Fitting a nanobody to a helical face of an XRE family regulator

How can a binder grip a surface where charged side chains surround only a few small hydrophobic ones? It has to cover the nonpolar patches closely while leaving the nearby charges either water or a partner. That is the problem posed by this largely helical site on an XRE family transcriptional regulator from Hymenobacter. Every structure and every effect on binding described here is computed, not measured.

The target sequence, possibly one domain of the protein, is: MAAPHSSTFLLELARRLKAVREARGQTLQEVYDETGIHVARLETGRRSVALRTVALLCRYYQVELGQLVAGLEQLLLEQQSQP

The starting nanobody is: DVQLQASGGGSVQAGGSLRLSCVASQNIDDFRWMGWYRQVPGSQRERVALIISDALFYAGSVEGRFTISRDNAKNSIYLQMNNLKPEDSAVYYCRAASDSAYWGQGTQVTVSS

Modelled complex:
């Protein structure tokens, strides 16, 4: 089943969220148990995610929201300019 | 099989600087992330710095003093360590992950008072 909002922006955000979790040595279940957030769904890059949800994860992972999202807006311009 | 070769460790006085290098055996664009970790005897490895595309993350204890960077042409990442303190003394490891996670061999950093 194709995701309704797959995009380079969402795929990169998902990749970064996955990378932070992996670098912390945490499992998907551990993060869900501690935050109530279904990060497995977010890490697919197949759906939009609310900014508040990303910020809550950043607080949980102890990383800066601004750094996590750095440069992502450029992928929207890149996506628009690609065929 | 991925190999990561870390180098650049050594002995310096407090306040000094060192630059660590980690050369990968494959194109580093293929990794989801790379980073630097450090370990003192009797402790677990601690994450020092992480690079994910354009995003850079640091442990609070090194923020403002250490800088992680990459050079894709050389398949390398670096850790510039400034204003070193005795508590920065450790074996430093680079790490990279794609479908699997890989560790480099450690390089010793020793900072004397």
């Amino acid at each position: 089943m194709a995701a309704p909002h797959s995009s380079t922006f969402l795929l990169e955000l998902a990749r970064r969220l996955k990378a932070v979790r992996e670098a912390r040595g945490q499992t998907l279940q551990e993060v869900y148990d501690e935050t109530g957030i279904h990060v497995a769904r977010l890490e697919t890059g197949r759906r939009s995610v609310a900014l508040r949800t990303v910020a809550l994860l950043c607080r949980y992972y102890q990383v800066e929201l601004g750094q996590l999202v750095a440069g992502l807006e450029q992928l929207l311009l890149e996506q628009q300019s690609q065929p | 099989d991925v190999q990561l070769q870390a180098s650049g460790g050594g002995s310096v006085q407090a306040g000094g600087s060192l630059r660590l290098s980690c050369v990968a055996s494959q194109n580093i664009d293929d990794f989801r992330w790379m980073g630097w970790y450090r370990q003192v005897p009797g402790s677990q490895r601690e994450r020092v710095a992480l690079i994910i595309s354009d995003a850079l993350f640091y442990a609070g204890s090194v923020e403002g003093r250490f800088t992680i960077s990459r050079d894709n042409a050389k398949n390398s990442i670096y850790l510039q360590m400034n204003n070193l303190k005795p508590e920065d003394s450790a074996v430093y490891y680079c790490r990279a992950a794609s479908d699997s996670a890989y560790w480099g061999q450690g390089t010793q950093v020793t900072v004397s008072s």

Numbering is sequential along each chain, with no antibody scheme applied. One target helix presents Ala19, Val20 and Ala23 among Glu12, Arg15, Arg16, Lys18 and Glu22, while Val63, Gln67 and Leu68 form an adjoining patch. Each mutant is built on and compared with the reference, the best design so far, beginning with the starting nanobody.

What happens with I52V/A55H/F57Y, all in CDR2? Binding is predicted to be far worse, and no reliable pose emerges. In the reference, Ile52 lies against target Arg16, Ala19 and Val20, Ala55 against Arg16, and Phe57 against Val20, Val63, Gln67 and Leu68. Valine shortens one contact, histidine adds bulk at another, and tyrosine brings a hydroxyl to a mostly nonpolar patch. Any of these could be responsible.

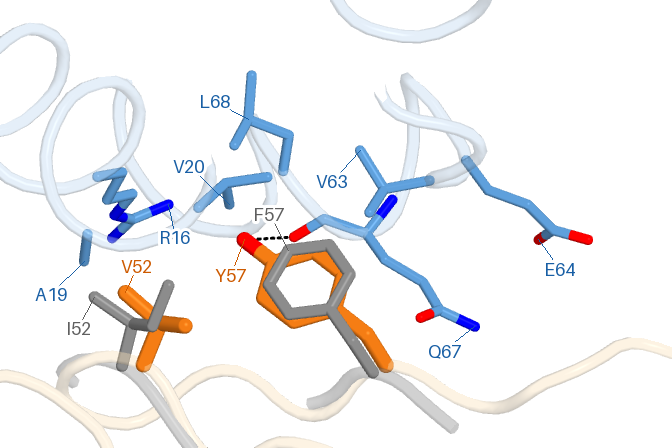
F57Y and I52V near target Arg16, Val20, Val63 and Leu68, with old side chains gray, new ones orange and target residues blue. These views use one predicted model apiece and draw its polar contacts as dashes; the text counts only contacts that most of the models share.

How does R32Y/L56M fare? The modelled interaction gets much weaker and has no dependable geometry. Arg32 in CDR1 lies along target Arg15, Lys18 and Ala19 and forms a salt bridge with Glu22, which neutral tyrosine cannot reproduce. Leu56 in CDR2 bonds to target Gln67 through its backbone, as methionine also could. The lost charge is thus the likelier cause, though it is not isolated.

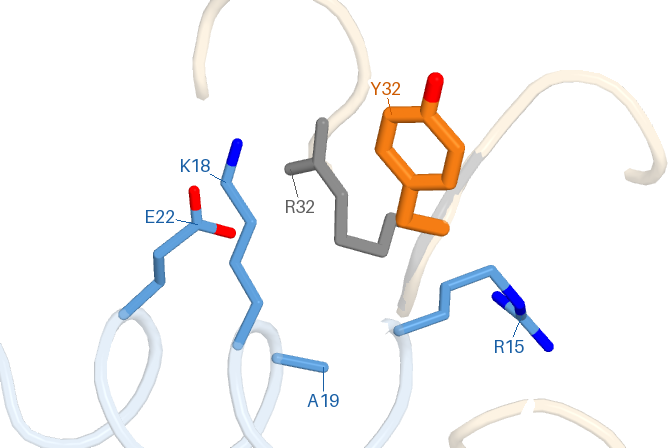
R32Y near target Arg15, Lys18, Ala19 and Glu22, with the mutant laid onto the reference pose.

What does the model make of W33N/F57K? This mutant is far less likely to bind, by the model, which cannot place it with confidence. Trp33 in CDR1 covers target Ala19, Glu22 and Ala23 and hydrogen-bonds to Glu22. Asparagine can donate a hydrogen bond but lacks the broad ring, while lysine puts a charge where Phe57 meets the target's valines and leucine. Both plausibly sacrifice hydrophobic contact.

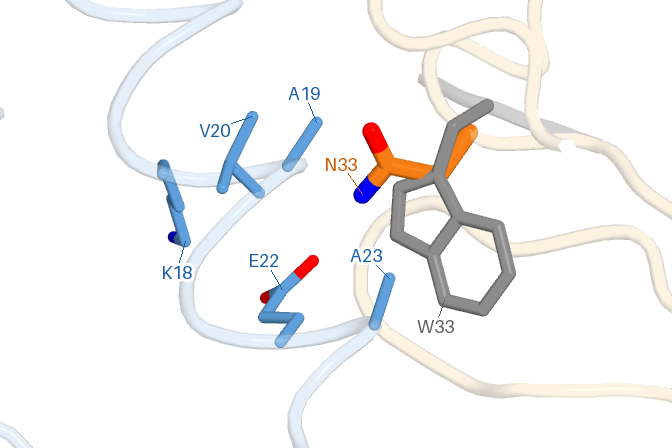
W33N near target Ala19, Glu22 and Ala23, with the mutant laid onto the reference pose.

What is the effect of S53H alone? It is predicted to impair binding, and the pose becomes uncertain. Ser53 in CDR2 hydrogen-bonds to target Glu12 and Arg15. A hydroxyl can both donate and accept within a small space, and the larger imidazole probably cannot meet those partners at the same distances and angles.

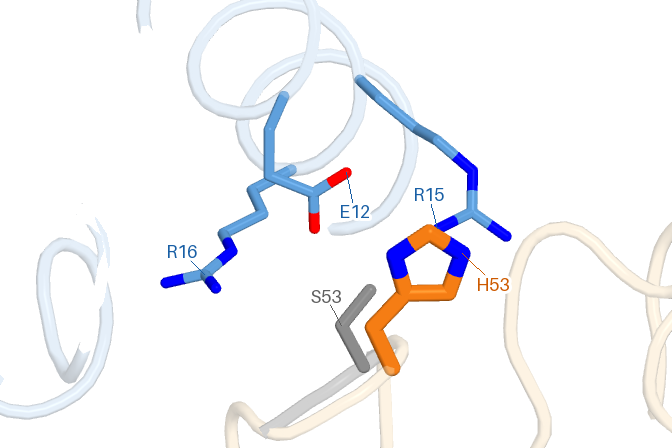
S53H beside target Glu12, Arg15 and Arg16.

Where does F31W/L50F/L56M stand? It scores far below the reference, without a trustworthy pose. Phe31 in CDR1 only grazes target Arg15, Leu50 in CDR2 rests on Ala23, and Leu56 supplies the backbone bond to Gln67. The two larger aromatic side chains may crowd the interface or the binder's own loops, but their effects cannot be separated from the methionine's.

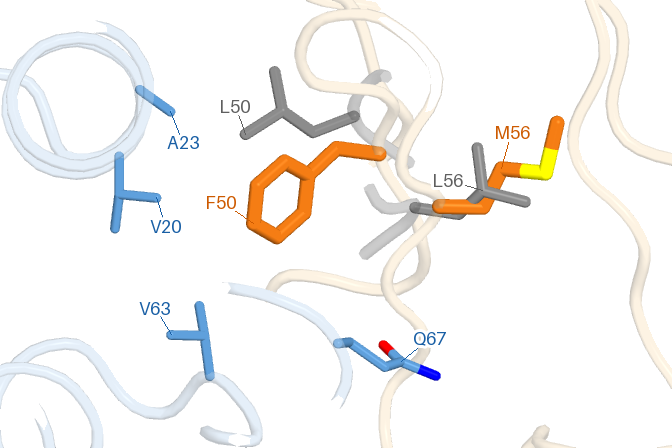
L50F and L56M with target Val20, Ala23, Val63 and Gln67.

What follows from F31I/I52L? The mutant is predicted to bind much worse and finds no convincing placement. Position 31 gives up a ring that makes little contact with target Arg15. At binder position 52, leucine keeps isoleucine's size but moves its branch outward, which might spoil the fit against target Arg16, Ala19 and Val20. A change in CDR1 shape is also possible.

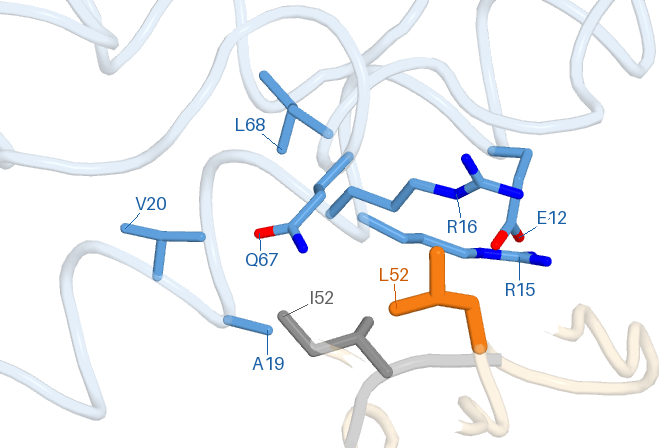
I52L near target Arg16, Ala19 and Val20.

How does L56I/A101E compare? The modelled interaction gets stronger, and this mutant becomes the reference. Ile56 keeps the backbone hydrogen bond that Leu56 makes to target Gln67. In CDR3, Ala101 has no steady target contact, whereas Glu101 sits near target Glu22, a pairing that should be repulsive. These contacts do not explain the gain, and neither replacement can be credited alone.

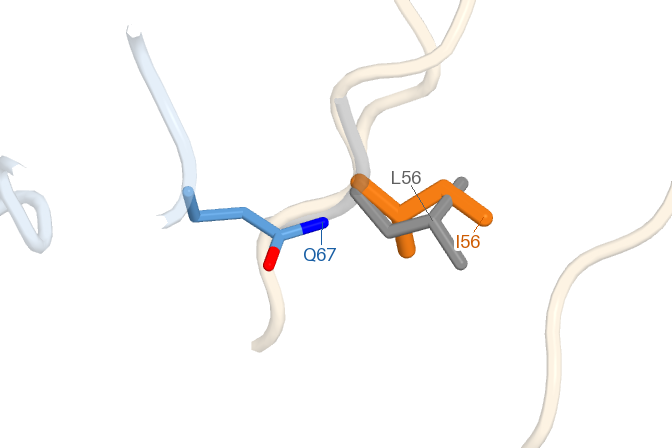
L56I beside target Gln67.

What does F57Y do by itself in this background? It is predicted to impair binding severely, leaving no reliable pose. The only addition is a hydroxyl on the ring that meets target Val20, Val63, Gln67 and Leu68. That group probably either lacks room or loses its water without finding a partner. It could also account for much of the first mutant's result.

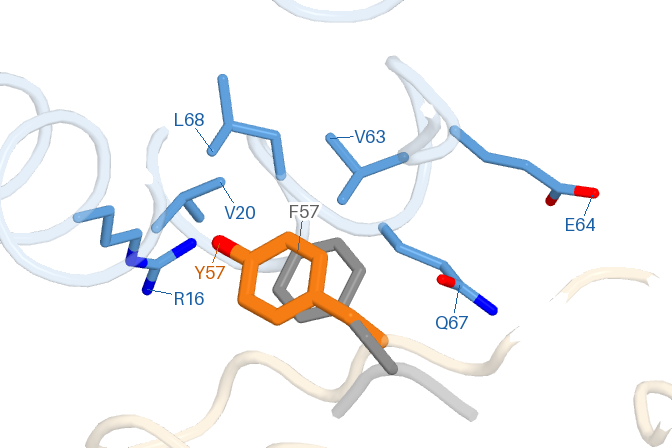
F57Y among target Val20, Val63, Gln67 and Leu68.

What about L50W? By the model, binding becomes far less likely and the placement is unresolved. Leu50 meets target Ala23, whose methyl group offers only a small surface close to the helix backbone. A rigid indole is probably too large here and may hold the two proteins apart.

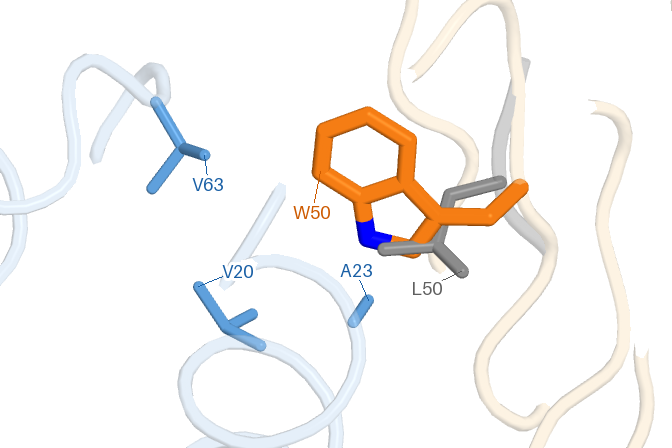
L50W near target Val20, Ala23 and Val63.

How does the interface respond to F57I? This replacement is predicted to improve binding and is carried forward. Ile57 keeps the contacts with target Val63, Gln67 and Leu68 but gives up Val20. The backbone bond to Gln67 passes from binder residue 56 to Tyr58, and the binder's framework gains hydrogen bonds from Arg47 to the backbone of target Gln62 and from Glu63 to Gln67. Binder Arg32 no longer lies against target Arg15 and Lys18. A smaller side chain that is still nonpolar seems to let the binder settle closer to the target's loop.

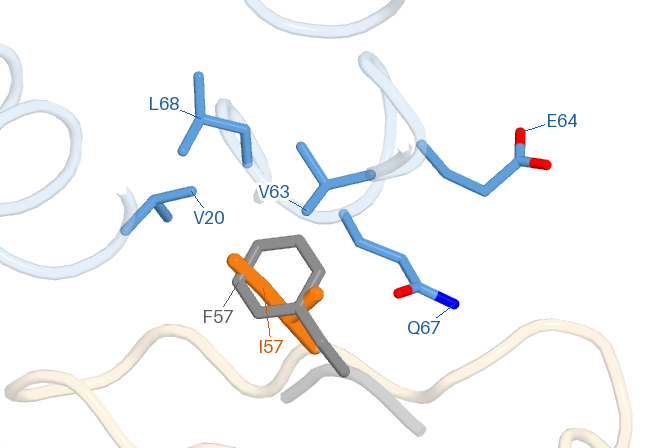
F57I among target Val20, Val63, Gln67 and Leu68.

What comes of F31H/S53F/Y58Q? The mutant scores far below the new reference, and its pose is unreliable. Phenylalanine removes the Ser53 hydroxyl that bonds to target Glu12 and puts a large nonpolar ring among charges, a plausible cause given S53H. Binder residue 31 only skims target Arg15 and residue 58 reaches Gln67 through its backbone, although replacing either could alter its loop.

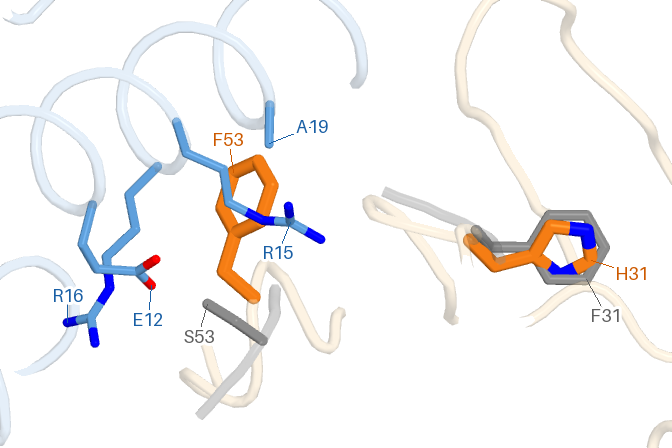
S53F and F31H near target Glu12, Arg15 and Arg16, with the mutant laid onto the reference pose.

What is the outcome of D54E/Y58I/S98L? It is predicted to bind better, and all three replacements enter the reference. In CDR2, Glu54 brushes target Glu12 and Arg16 just as aspartate does, and Ile58 preserves the backbone bond to Gln67. Neither serine nor leucine at CDR3 position 98 has a steady target contact. The contacts leave the gain unexplained, but they show that the bond from residue 58 does not require tyrosine.

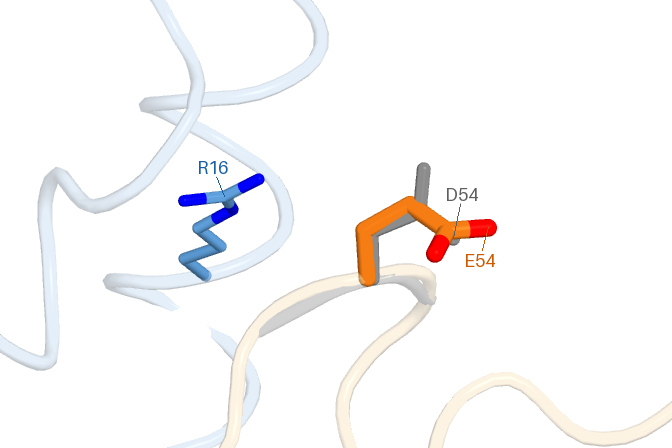
D54E beside target Arg16.

Where does S53D/I56L/E101D land? The modelled interaction gets far weaker, with no well-defined pose. Aspartate replaces Ser53's hydrogen-bond donor with a negative charge beside target Glu12, so repulsion is a reasonable suspect. However, the mutant also reverts Ile56, now in only slight contact with target Gln67, and shortens the acidic side chain near Glu22, so the cause remains open.

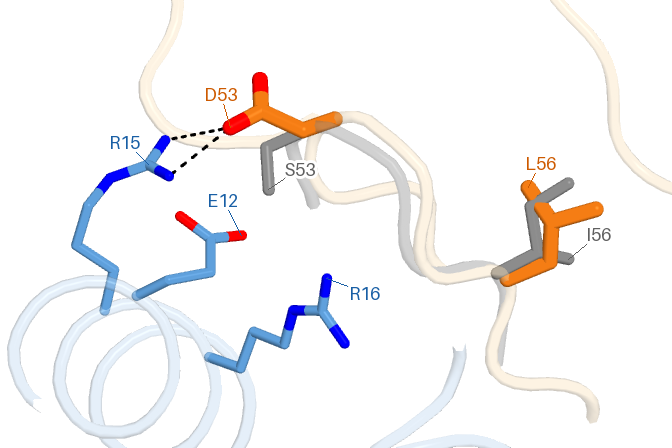
S53D and I56L with target Glu12, Arg15 and Arg16.

What does W33V do on its own? Predicted binding gets much worse, and the model offers no firm placement. Valine is hydrophobic, but it can neither span target Ala19, Glu22 and Ala23 nor donate a hydrogen bond to Glu22. Together with the mutant carrying asparagine here, this suggests that the site favors tryptophan's combination of a broad face and a donor.

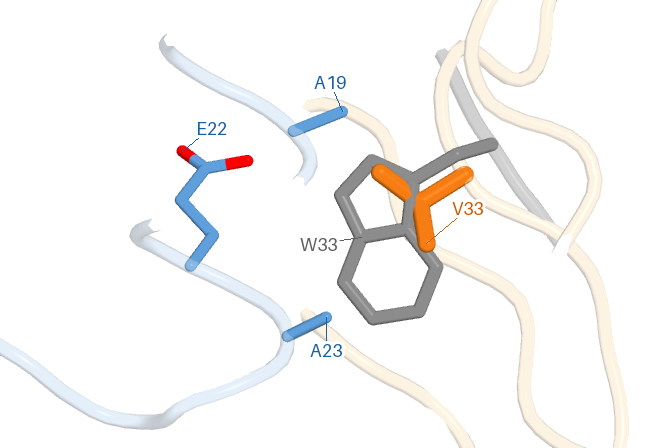
W33V near target Ala19, Glu22 and Ala23, with the mutant laid onto the reference pose.

How does R32K/I52P/I58R turn out? It is much less likely to bind, by the model, and no credible pose appears. Lysine keeps Arg32's charge but changes the reach and geometry available for the salt bridge with target Glu22. Proline constrains CDR2 where Ile52 meets target Arg16 and Ala19, and arginine adds a charge at the residue whose backbone bonds to Gln67. No single replacement can be blamed.

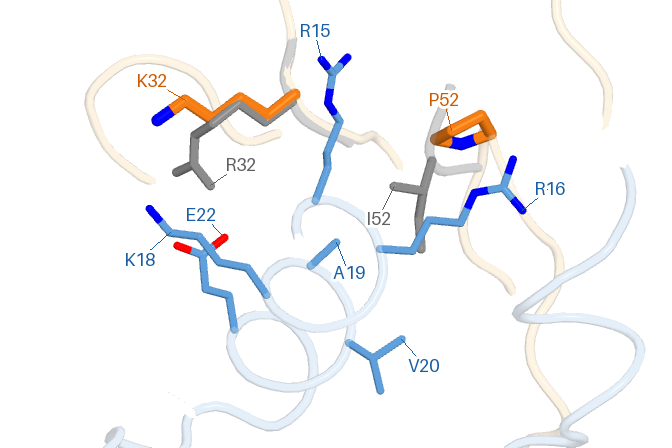
I52P and R32K near target Arg16, Lys18, Ala19 and Glu22, with the mutant laid onto the reference pose.

What results from I52L/A55G/I56L? The mutant is predicted to bind far worse, in a shifted pose. Residue 52 trades target Arg16 for Val20 while keeping Ala19, and Gly55 exchanges alanine's contact with Arg16 for a backbone bond to Gln67. Leu56 moves onto target Val20, Val63, Gln67 and Leu68, and binder Glu54 gains a salt bridge with Arg15. However, binder Trp33 loses its Ala19 contact and Glu22 bond, and binder Arg47 approaches the like charge of target Arg24. The new contacts apparently do not repay those costs.

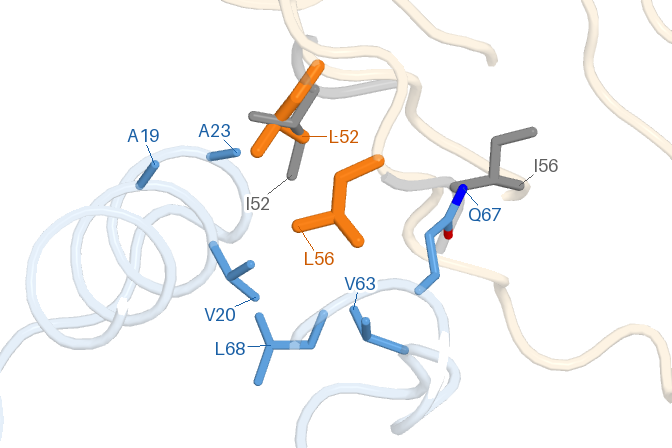
I52L and I56L near target Ala19, Val20, Val63 and Leu68, with the old binder laid onto the new pose.

What is predicted for L50F/A55V/R95S? It scores far below the reference, and the binder again shifts. Phe50 still meets target Ala23, while residue 55 leaves Arg16 for Val20, Val63, Gln67 and Leu68. Ser95 in CDR3 loses arginine's hydrogen bond to the backbone of target Ala23, and binder Arg47 gains one there. Binder Trp33 loses both its contact and its bond with target Glu22. As with the previous mutant, occupying the hydrophobic patch seems poor compensation for displacing the tryptophan.

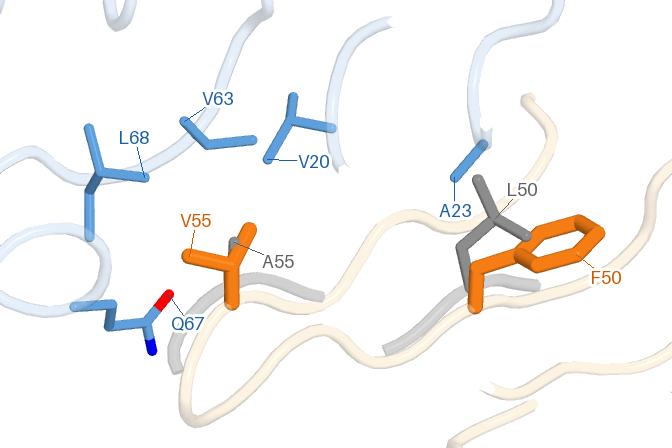
A55V and L50F near target Val20, Ala23, Val63 and Leu68, with the old binder laid onto the new pose.

How does R32I/R95K perform? The modelled interaction gets much weaker and lacks a dependable pose. Isoleucine cannot form Arg32's salt bridge with target Glu22, even though it removes a like charge near Lys18. Lysine may not reproduce Arg95's hydrogen bond to the backbone of target Ala23. Either loss could matter, and the pair does not distinguish them.

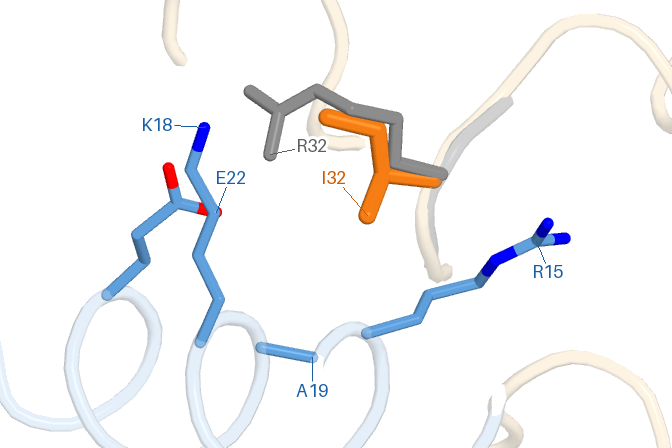
R32I near target Arg15, Lys18, Ala19 and Glu22, with the mutant laid onto the reference pose.

The best design overall carries D54E/L56I/F57I/Y58I/S98L/A101E. It is predicted to bind far better than the starting nanobody, and its interface is modelled with confidence.

Its sequence is: DVQLQASGGGSVQAGGSLRLSCVASQNIDDFRWMGWYRQVPGSQRERVALIISEAIIIAGSVEGRFTISRDNAKNSIYLQMNNLKPEDSAVYYCRAALDSEYWGQGTQVTVSS

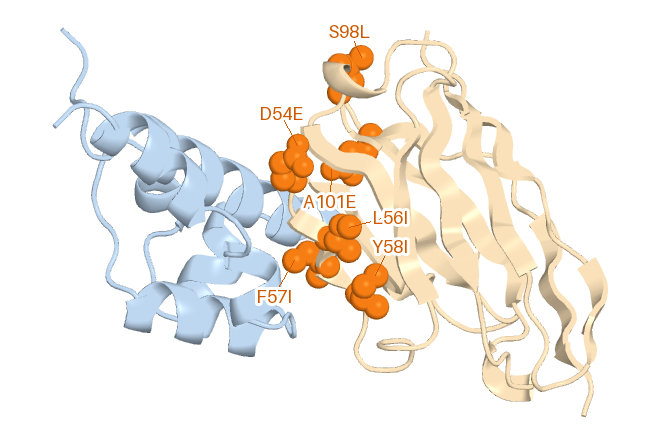
The whole final complex, with the target pale blue, the binder pale orange and side chains that differ from the start as orange spheres.

What, then, does this target want? Along its helix, the predictions favor tryptophan at binder position 33, covering target Ala19 and Ala23 and bonding to Glu22. They favor a small hydroxyl at 53 for target Glu12, and leucine over tryptophan at 50 against Ala23. On the adjoining patch of target Val63, Gln67 and Leu68, they favor a compact nonpolar side chain at 57, with isoleucine above phenylalanine and tyrosine far below.

The best design also keeps Arg32 paired with target Glu22, Ile52 and Ala55 against Arg16, and Arg95 bonded to the backbone of Ala23, although these positions are only ever changed in combination. Framework Tyr37 and Arg47 bond to the target backbone, and the backbone of binder residue 58 holds Gln67. The predictions argue against extra bulk at 50 or 53, polar groups at 57, a small residue at 33, and CDR2 combinations that shift the binder and pull Trp33 away from target Glu22.